The target is a nuclear transport factor 2 family protein from Microbacterium. Its binding site spans strands, adjoining loops and one helix, and mixes hydrophobic side chains with charged ones.

Target sequence: MNEVERRLDRVESELAIHRLAAEYCHGADKRDLDRFLAVWAPTGVWHIDDDARFEGREAIARVVQAQWRTFPQYVHWTTNHTVSVDGDTAHGECDVAVLVHLHSGRWVRTGGTYRDQYRRIDGRWLITHRDASTRFDVDPTPNEDEIRLRFEDG

Starting sequence of the 64-residue minibinder: DEAEELGEELFEFKFFDGGKMSPEQRKALRKLVKKMMNFLVFGDDEDIDLSEIKEEFEELKEKL

Predicted starting complex, target first:
Amino acid sequence: MNEVERRLDRVESELAIHRLAAEYCHGADKRDLDRFLAVWAPTGVWHIDDDARFEGREAIARVVQAQWRTFPQYVHWTTNHTVSVDGDTAHGECDVAVLVHLHSGRWVRTGGTYRDQYRRIDGRWLITHRDASTRFDVDPTPNEDEIRLRFEDG
Amino acid sequence: DEAEELGEELFEFKFFDGGKMSPEQRKALRKLVKKMMNFLVFGDDEDIDLSEIKEEFEELKEKL
Repeated sequence: MNEVERRLDRVESELAIHRLAAEYCHGADKRDLDRFLAVWAPTGVWHIDDDARFEGREAIARVVQAQWRTFPQYVHWTTNHTVSVDGDTAHGECDVAVLVHLHSGRWVRTGGTYRDQYRRIDGRWLITHRDASTRFDVDPTPNEDEIRLRFEDG
Repeated sequence: DEAEELGEELFEFKFFDGGKMSPEQRKALRKLVKKMMNFLVFGDDEDIDLSEIKEEFEELKEKL
């Protein structure tokens, strides 16, 4: 591989890895299981705060489906992506913000950091490990009680 | 359906009452959230008692 091809491979790899973060959010937020699972390696590990670990696509599917059963809806945004590629392995991180709708009618904001590991498997970049850490606790909207009761006044 | 309702309640409690907790109480809440997550994901495949989770949550709420 000449130097130009090597540089293109690095650029293409970084773009593909950034896309994984976006596809994760689309899959989760739109309840698209196939799209969500497609970002993960078959042996992928989802580590959520402290010691909650879920290994493999079957376990990962159970986690996201449990979230869908628990919450009426949510929306994820990821930003501040950094990625370091070394051949067929990579690592990176991004920040995430999530807006969650509760059955009470309230909306809550949460967020944190994803620290990720990736591998290129059969020409495709996939998430092999995502460490999701909550960084801020509760930041309710200023008028959450008013919002919840507003339809009764108007 | 009962499990999902409890899970959402625990999540909401974290957001709206977590600031009133001592470090020890926050640690207890995190442990409880972990138990609840495992129950929602694995259910009967784990030796997890939903009634125990519910009882621990009520005890935590009573101390606030």

All structures and outcomes below are computed predictions, untested by experiment. Each candidate is made from, and compared with, the parent sequence, meaning the best design up to that point.

## Candidate 1

The swap is asparagine 38 to isoleucine, in binder helix 2, where the asparagine grazes target Phe54. This binder is predicted to be a weaker hit than the parent sequence. Ile38 finds no steady partner, and in helix 1, binder Glu4 and Glu8 lose packing while Phe11 gains target Thr70. The branched side chain may shift how the binder sits. The swap is dropped.

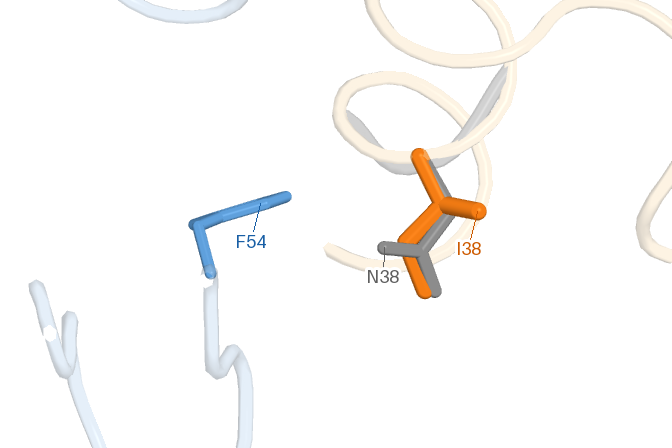
Asparagine 38 (gray) to isoleucine (orange), with target Phe54 (blue). Each close-up shows one of several predicted models, with close polar atoms joined by dashes; only those that persist from model to model count as bonds in the text.

## Candidate 2

Glutamate 12 to arginine replaces a helix 1 residue that rests on target Leu102, hydrogen-bonds to Ser104 and forms a salt bridge with Arg106. The computed binding call is a loss. The variant cannot be placed on the target with confidence, so its contacts are unknown, although repulsion from target Arg106 is a plausible cause. Glu12 stays.

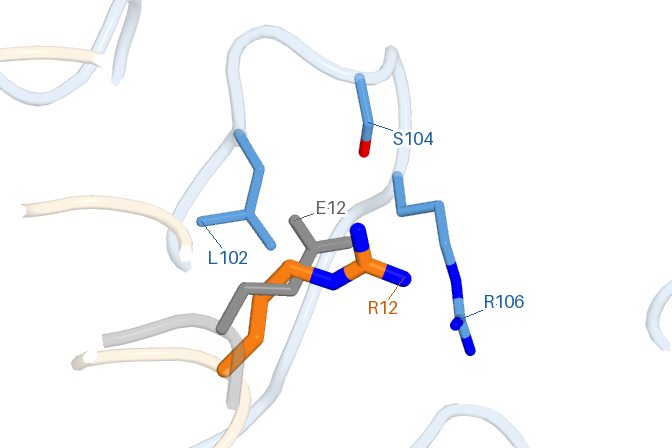
Glutamate 12 to arginine, with target Leu102, Ser104 and Arg106.

## Candidate 3

Phenylalanine 15 to alanine removes a helix 1 ring that lies against target Val108, Thr110, Asp137 and Val138. The variant is predicted to associate more readily than the parent sequence. Ala15 touches only target Val108, so contacts alone do not explain the gain. The ring may have crowded the helix against the target's strands. Ala15 is carried forward.

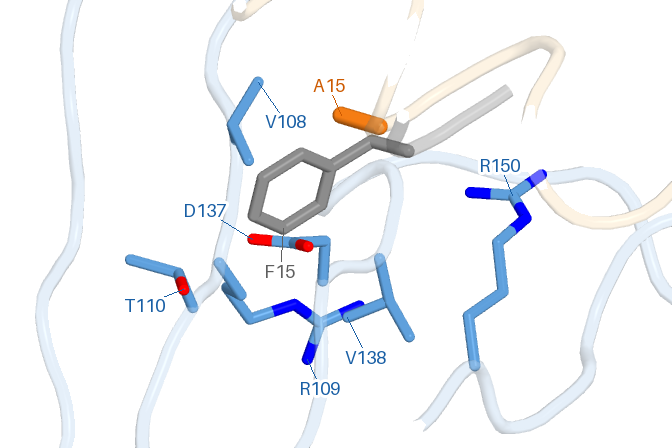
Phenylalanine 15 to alanine, with target Val108, Thr110, Asp137 and Val138.

## Candidate 4

Helix 1 takes glutamate 4 to alanine and phenylalanine 16 to tyrosine. Glu4 touches target Thr70 and pairs with Arg69, while Phe16 lies on target Arg106 and Val108. This binder is modelled as a stronger hit than the parent sequence.

Tyr16 contacts target Arg106 and Pro140 and hydrogen-bonds to the Trp107 backbone. Ala4 still touches target Arg69, whose salt bridge passes to binder Asp1. The new hydroxyl may help anchor the helix, but neither swap is tested alone. Both are kept.

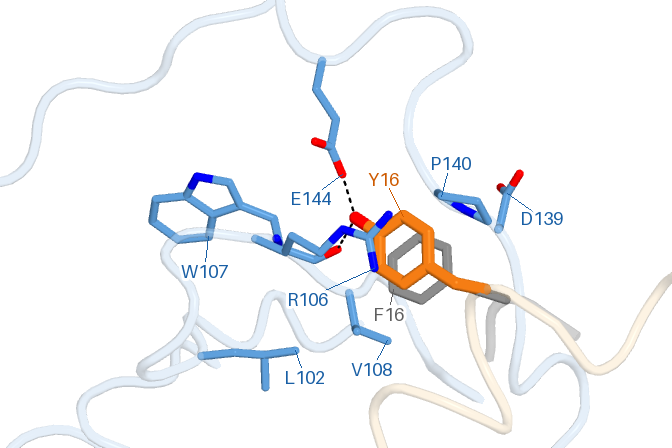
Phenylalanine 16 to tyrosine, with target Arg106, Trp107, Val108 and Pro140.

## Candidate 5

Glycine 18 to isoleucine, in helix 1, accompanies asparagine 38 to glutamine. Gly18 has no steady partner, and Asn38 brushes target Ala52 and Phe54. The predicted binding call is essentially no change. Ile18 reaches target Asp137, Gln38 remains marginal, and binder Ala4 loses target Arg69. These differences may offset one another. Neither swap is kept.

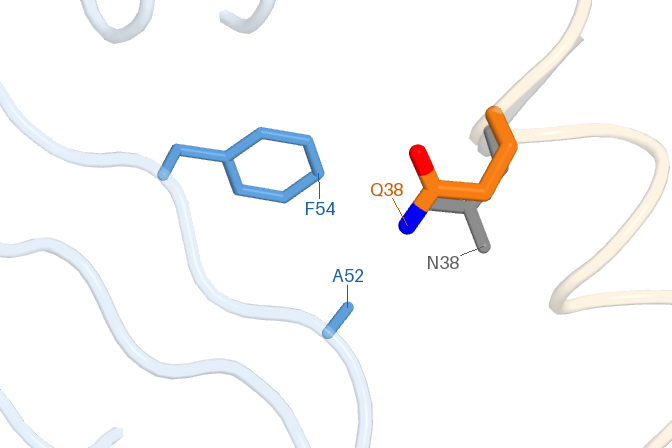
Asparagine 38 to glutamine, with target Ala52 and Phe54.

## Candidate 6

The swaps are alanine 4 to glycine, glutamate 8 to asparagine, glutamate 12 to histidine and lysine 34 to arginine. In helix 1, Ala4 touches target Arg69, and Glu12 holds target Leu102, Ser104 and Arg106. Between them, Glu8 nestles against target Phe71, Leu102 and His103, hydrogen-bonding to the histidine's side chain and backbone. In helix 2, Lys34 pairs with target Asp51 and touches Ala52. The variant is predicted to associate far less readily than the parent sequence.

Asn8 bonds to the backbone of target Thr70 and His103 but loses the side-chain bond and Phe71. His12 retains only target Leu102, Gly4 makes scant contact, and Arg34 preserves the salt bridge. Binder Lys14 and Tyr16 also lose their polar links to target Asp137 and Trp107, respectively. A weakened polar network along helix 1 is the likely cause, though no single swap can be blamed. All are dropped.

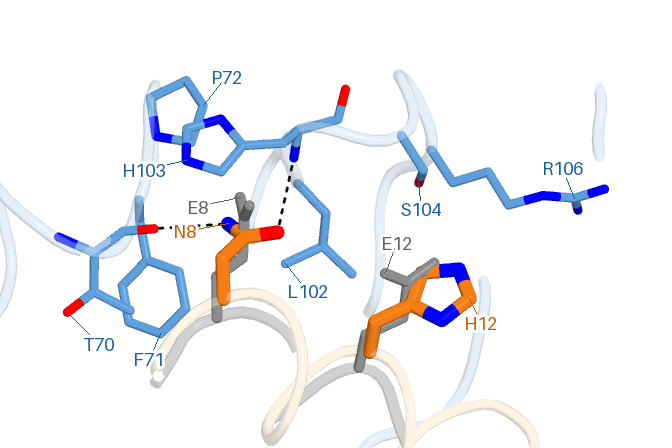
Glutamate 8 to asparagine and glutamate 12 to histidine, with target Phe71, Leu102, His103, Ser104 and Arg106.

## Candidate 7

Phenylalanine 42 to tyrosine adds a hydroxyl to a helix 2 ring that leans on target Phe54. This binder is expected to be a hit comparable to the parent sequence. Tyr42 keeps the ring contact and its hydroxyl finds no target partner, which may explain the neutral result. Binder Tyr16 loses target Pro140. Phe42 stays.

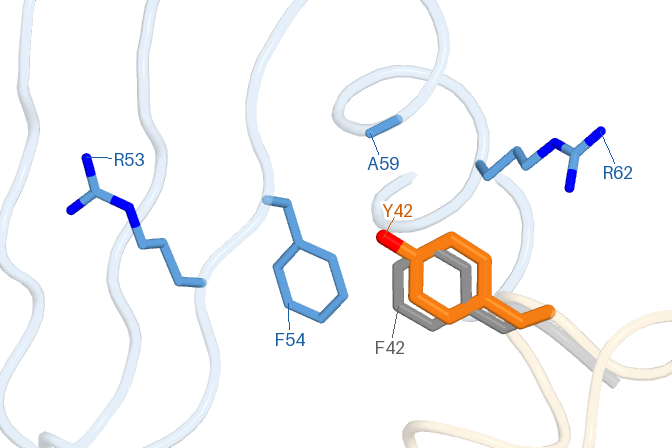
Phenylalanine 42 to tyrosine, with target Arg53, Phe54, Ala59 and Arg62.

## Candidate 8

Leucine 40 to isoleucine alters a helix 2 residue whose backbone hydrogen-bonds to target Arg69. The computed binding call is a loss. Ile40 keeps that bond and adds contact with target Ala66, so the contacts do not account for the result. Branching close to the backbone may suit the helix less well. Leu40 stays.

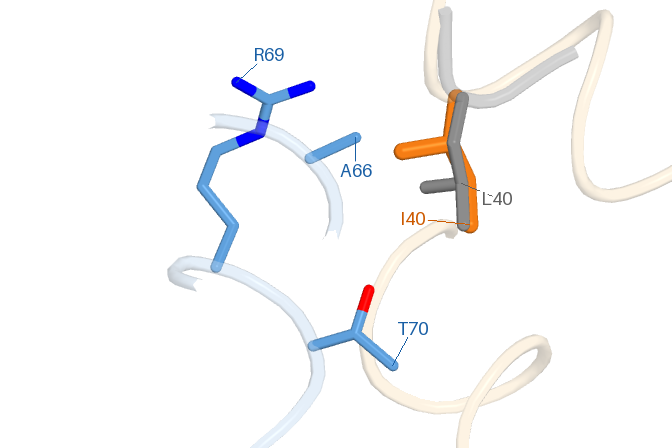
Leucine 40 to isoleucine, with target Ala66, Arg69 and Thr70.

## Candidate 9

Lysine 34 to serine shortens a side chain that touches target Ala52 and forms a salt bridge with Asp51. The variant is predicted to associate about as readily as the parent sequence. Ser34 still touches target Asp51, without the charge pairing, and binder Tyr16 loses target Pro140. This salt bridge appears to contribute little. The parent sequence is unchanged.

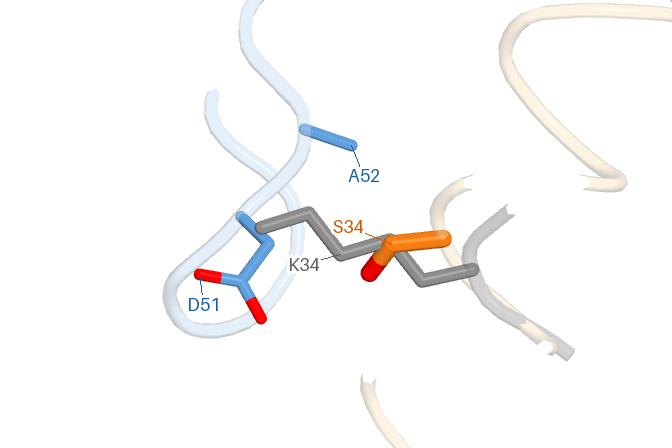
Lysine 34 to serine, with target Asp51 and Ala52.

## Candidate 10

The swaps are glutamate 5 to arginine in helix 1, arginine 30 to lysine and asparagine 38 to glutamine in helix 2, and leucine 64 to valine at the C-terminus. Asn38 skims target Ala52 and Phe54, and the others have no steady target contact. This binder is predicted to be a stronger hit than the parent sequence.

Arg5 hydrogen-bonds to the backbone of target Arg69 and Thr70. Lys30 only grazes target Asp50, while Gln38 and Val64 have no lasting partner. Arginine suits the carbonyls typically exposed at a helix end, making Arg5 a plausible contributor, but its effect is not isolated. All four swaps are carried forward.

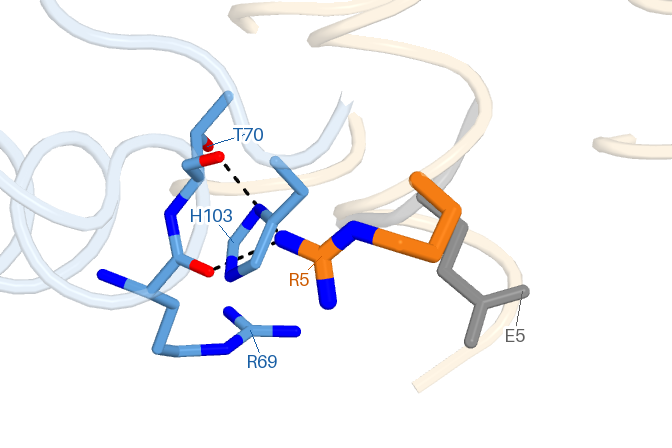
Glutamate 5 to arginine, with target Arg69, Thr70 and His103.

## Candidate 11

This candidate combines alanine 4 to glycine, phenylalanine 11 to tyrosine, glutamate 12 to leucine and methionine 37 to arginine. Phe11, in helix 1, sits among target Phe71, Val100, Leu102 and Val108, and Met37, in helix 2, meets target Phe54. Ala4 touches target Arg69, and Glu12 engages target Leu102, Ser104 and Arg106. The modelled binding call is a large loss.

Tyr11 touches only target Phe71 and Val138, Leu12 makes no polar bonds, and Arg37 trades target Phe54 for Asp51. Gly4 hardly reaches the target, and binder Arg5 loses its hydrogen bonds. Polar groups at hydrophobic positions, and the reverse at position 12, probably share the cost. None is kept.

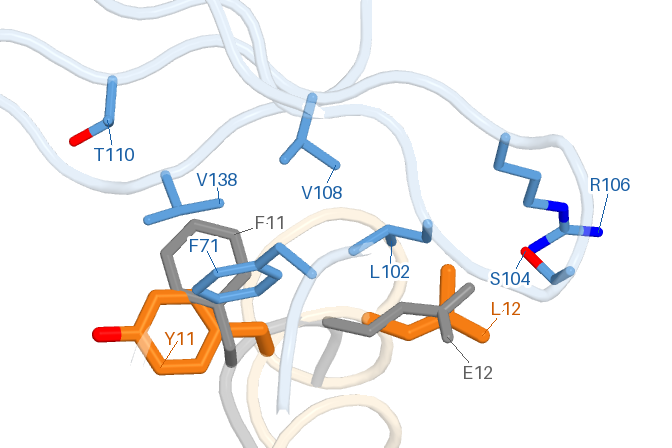
Phenylalanine 11 to tyrosine and glutamate 12 to leucine, with target Phe71, Leu102, Arg106 and Val138.

## Candidate 12

The swaps are alanine 4 to serine, glutamate 12 to glutamine, leucine 40 to glutamine and phenylalanine 42 to isoleucine. Ala4 and Leu40 contact target Arg69, Glu12 bonds to target Ser104 and Arg106, and Phe42 meets target Phe54. The variant is expected to associate less readily than the parent sequence.

Gln12 keeps the hydrogen bond but not the salt bridge. Binder Ile42 and Met37 both miss target Phe54, and binder Asp1 loses target Arg69. Ser4 and Gln40 retain that arginine, and Gln40 adds a bond to target Thr70, apparently too little to compensate. The swaps are dropped.

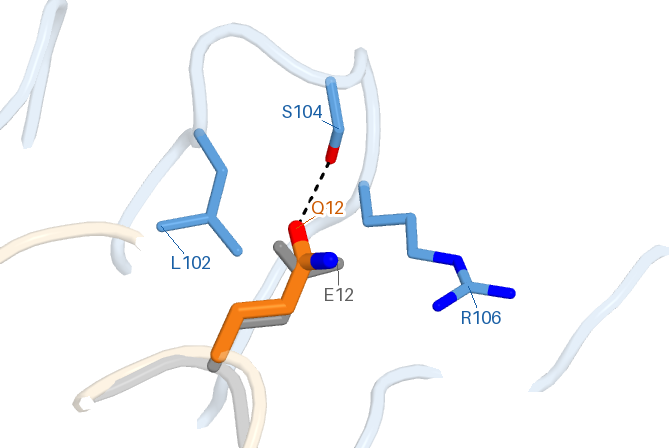
Glutamate 12 to glutamine, with target Leu102, Ser104 and Arg106.

## Candidate 13

Arginine 5 to isoleucine joins phenylalanine 11 to isoleucine, glutamate 12 to leucine and leucine 40 to glutamate. Arg5 and Leu40 bond to the target helix around Arg69, Phe11 covers the hydrophobic patch around target Val100, and Glu12 bonds to target Ser104 and Arg106. This binder is predicted to be a far weaker hit than the parent sequence.

Ile5 has no steady partner, Ile11 falls short of target Val100, and Leu12 offers only packing, while Glu40 keeps its backbone bond. Binder Asp1 and Ala4 also release target Arg69. The combined losses along helix 1 are the probable cause. None of the swaps is kept.

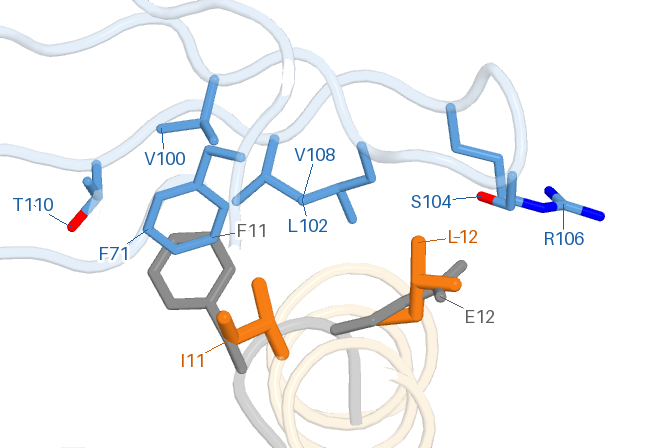
Phenylalanine 11 to isoleucine and glutamate 12 to leucine, with target Phe71, Val100, Leu102, Arg106 and Val108.

## Candidate 14

Glutamate 8 to lysine reverses the charge of the residue that lies against target Phe71 and Leu102 and hydrogen-bonds to His103. The computed binding call is a large loss. No reliable bound arrangement emerges. Lysine's side chain cannot accept hydrogen bonds as a carboxylate does, so it probably fails to hold the target's His103 loop. Glu8 stays.

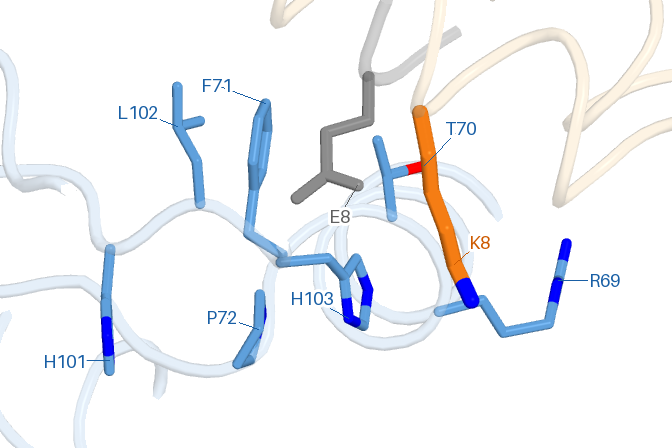
Glutamate 8 to lysine, with target Phe71, Leu102 and His103.

## Candidate 15

Phenylalanine 11 to histidine is paired with glutamate 12 to leucine. Phe11 contacts target Phe71, Val100, Leu102 and Val108, and Glu12 bonds to target Ser104 and Arg106. The variant is predicted to associate far less readily than the parent sequence.

His11 retains only target Phe71, and Leu12 rests on target Leu102 and Arg106 without polar bonds. Binder Arg5 and Glu8 lose target Thr70 and Phe71, respectively. Both new side chains seem mismatched in polarity, but their effects cannot be separated. Both are dropped.

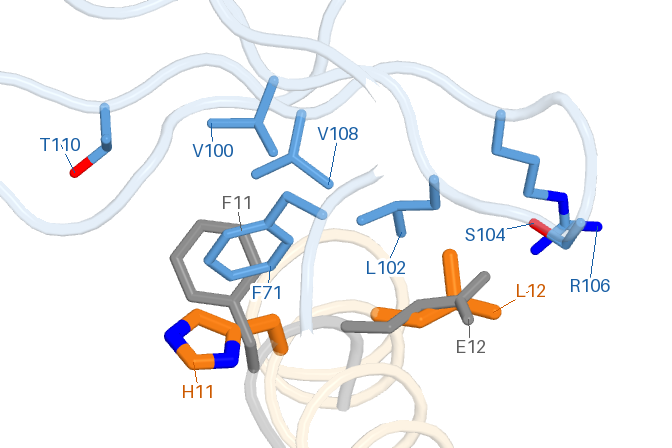
Phenylalanine 11 to histidine and glutamate 12 to leucine, with target Phe71, Val100, Leu102, Ser104 and Arg106.

## Candidate 16

Aspartate 1 to leucine replaces the binder's N-terminal residue, which forms a salt bridge with target Arg69. This binder is modelled as a weaker hit than the parent sequence. Leu1 makes no steady contact, suggesting that the charge pair matters even at the chain's end. Asp1 stays.

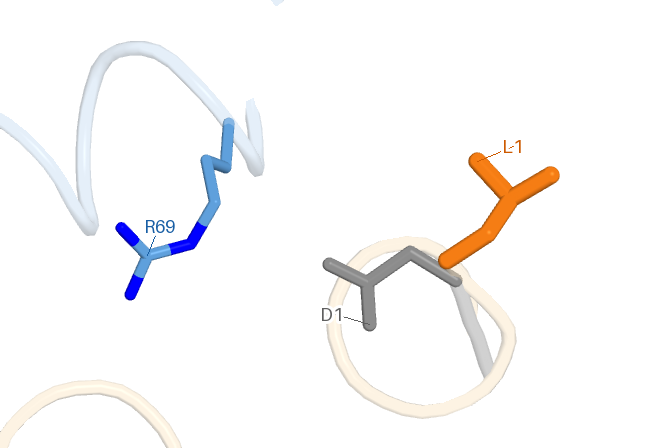
Aspartate 1 to leucine, with target Arg69.

## The resulting design

The best design overall is candidate 10: DEAARLGEELFEFKAYDGGKMSPEQRKALKKLVKKMMQFLVFGDDEDIDLSEIKEEFEELKEKV

It accumulates the swaps of candidates 3, 4 and 10. It is predicted to bind far better than the starting sequence, and its interface is modelled with confidence.

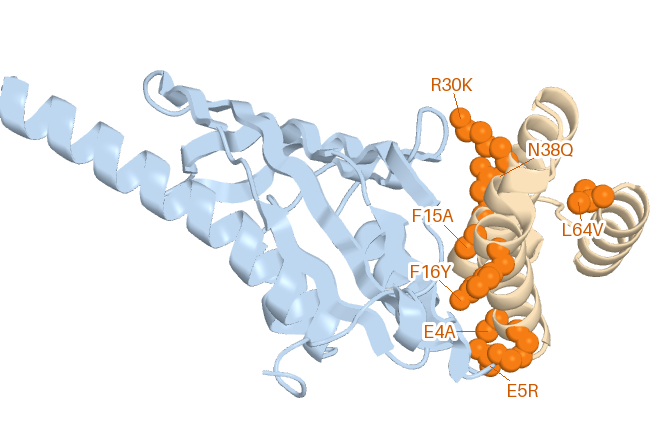
The whole final complex, with the target pale blue, the binder pale orange and side chains that differ from the start as orange spheres.

The predictions favor an interface built on binder helix 1. At its center, a nonpolar ring at position 11 covers target Phe71, Val100, Leu102 and Val108. It is flanked by glutamate at 8, for target His103, and at 12, for target Ser104 and Arg106. Alanine is preferred to phenylalanine at 15, and an acid at 1 complements target Arg69. Binder Ala4, Arg5 and Tyr16 are also favored, although their support comes from combined swaps.

In helix 2, the favored design places hydrophobic Met37, Val41 and Phe42 against target Phe54, with Val41 also reaching target Arg62 and Val63. Tyrosine at 42 and serine at 34 are tolerated. The predictions disfavor positive charge at binder positions 8 and 12, isoleucine at 38 or 40, leucine at 1, and combinations that replace both Phe11 and Glu12.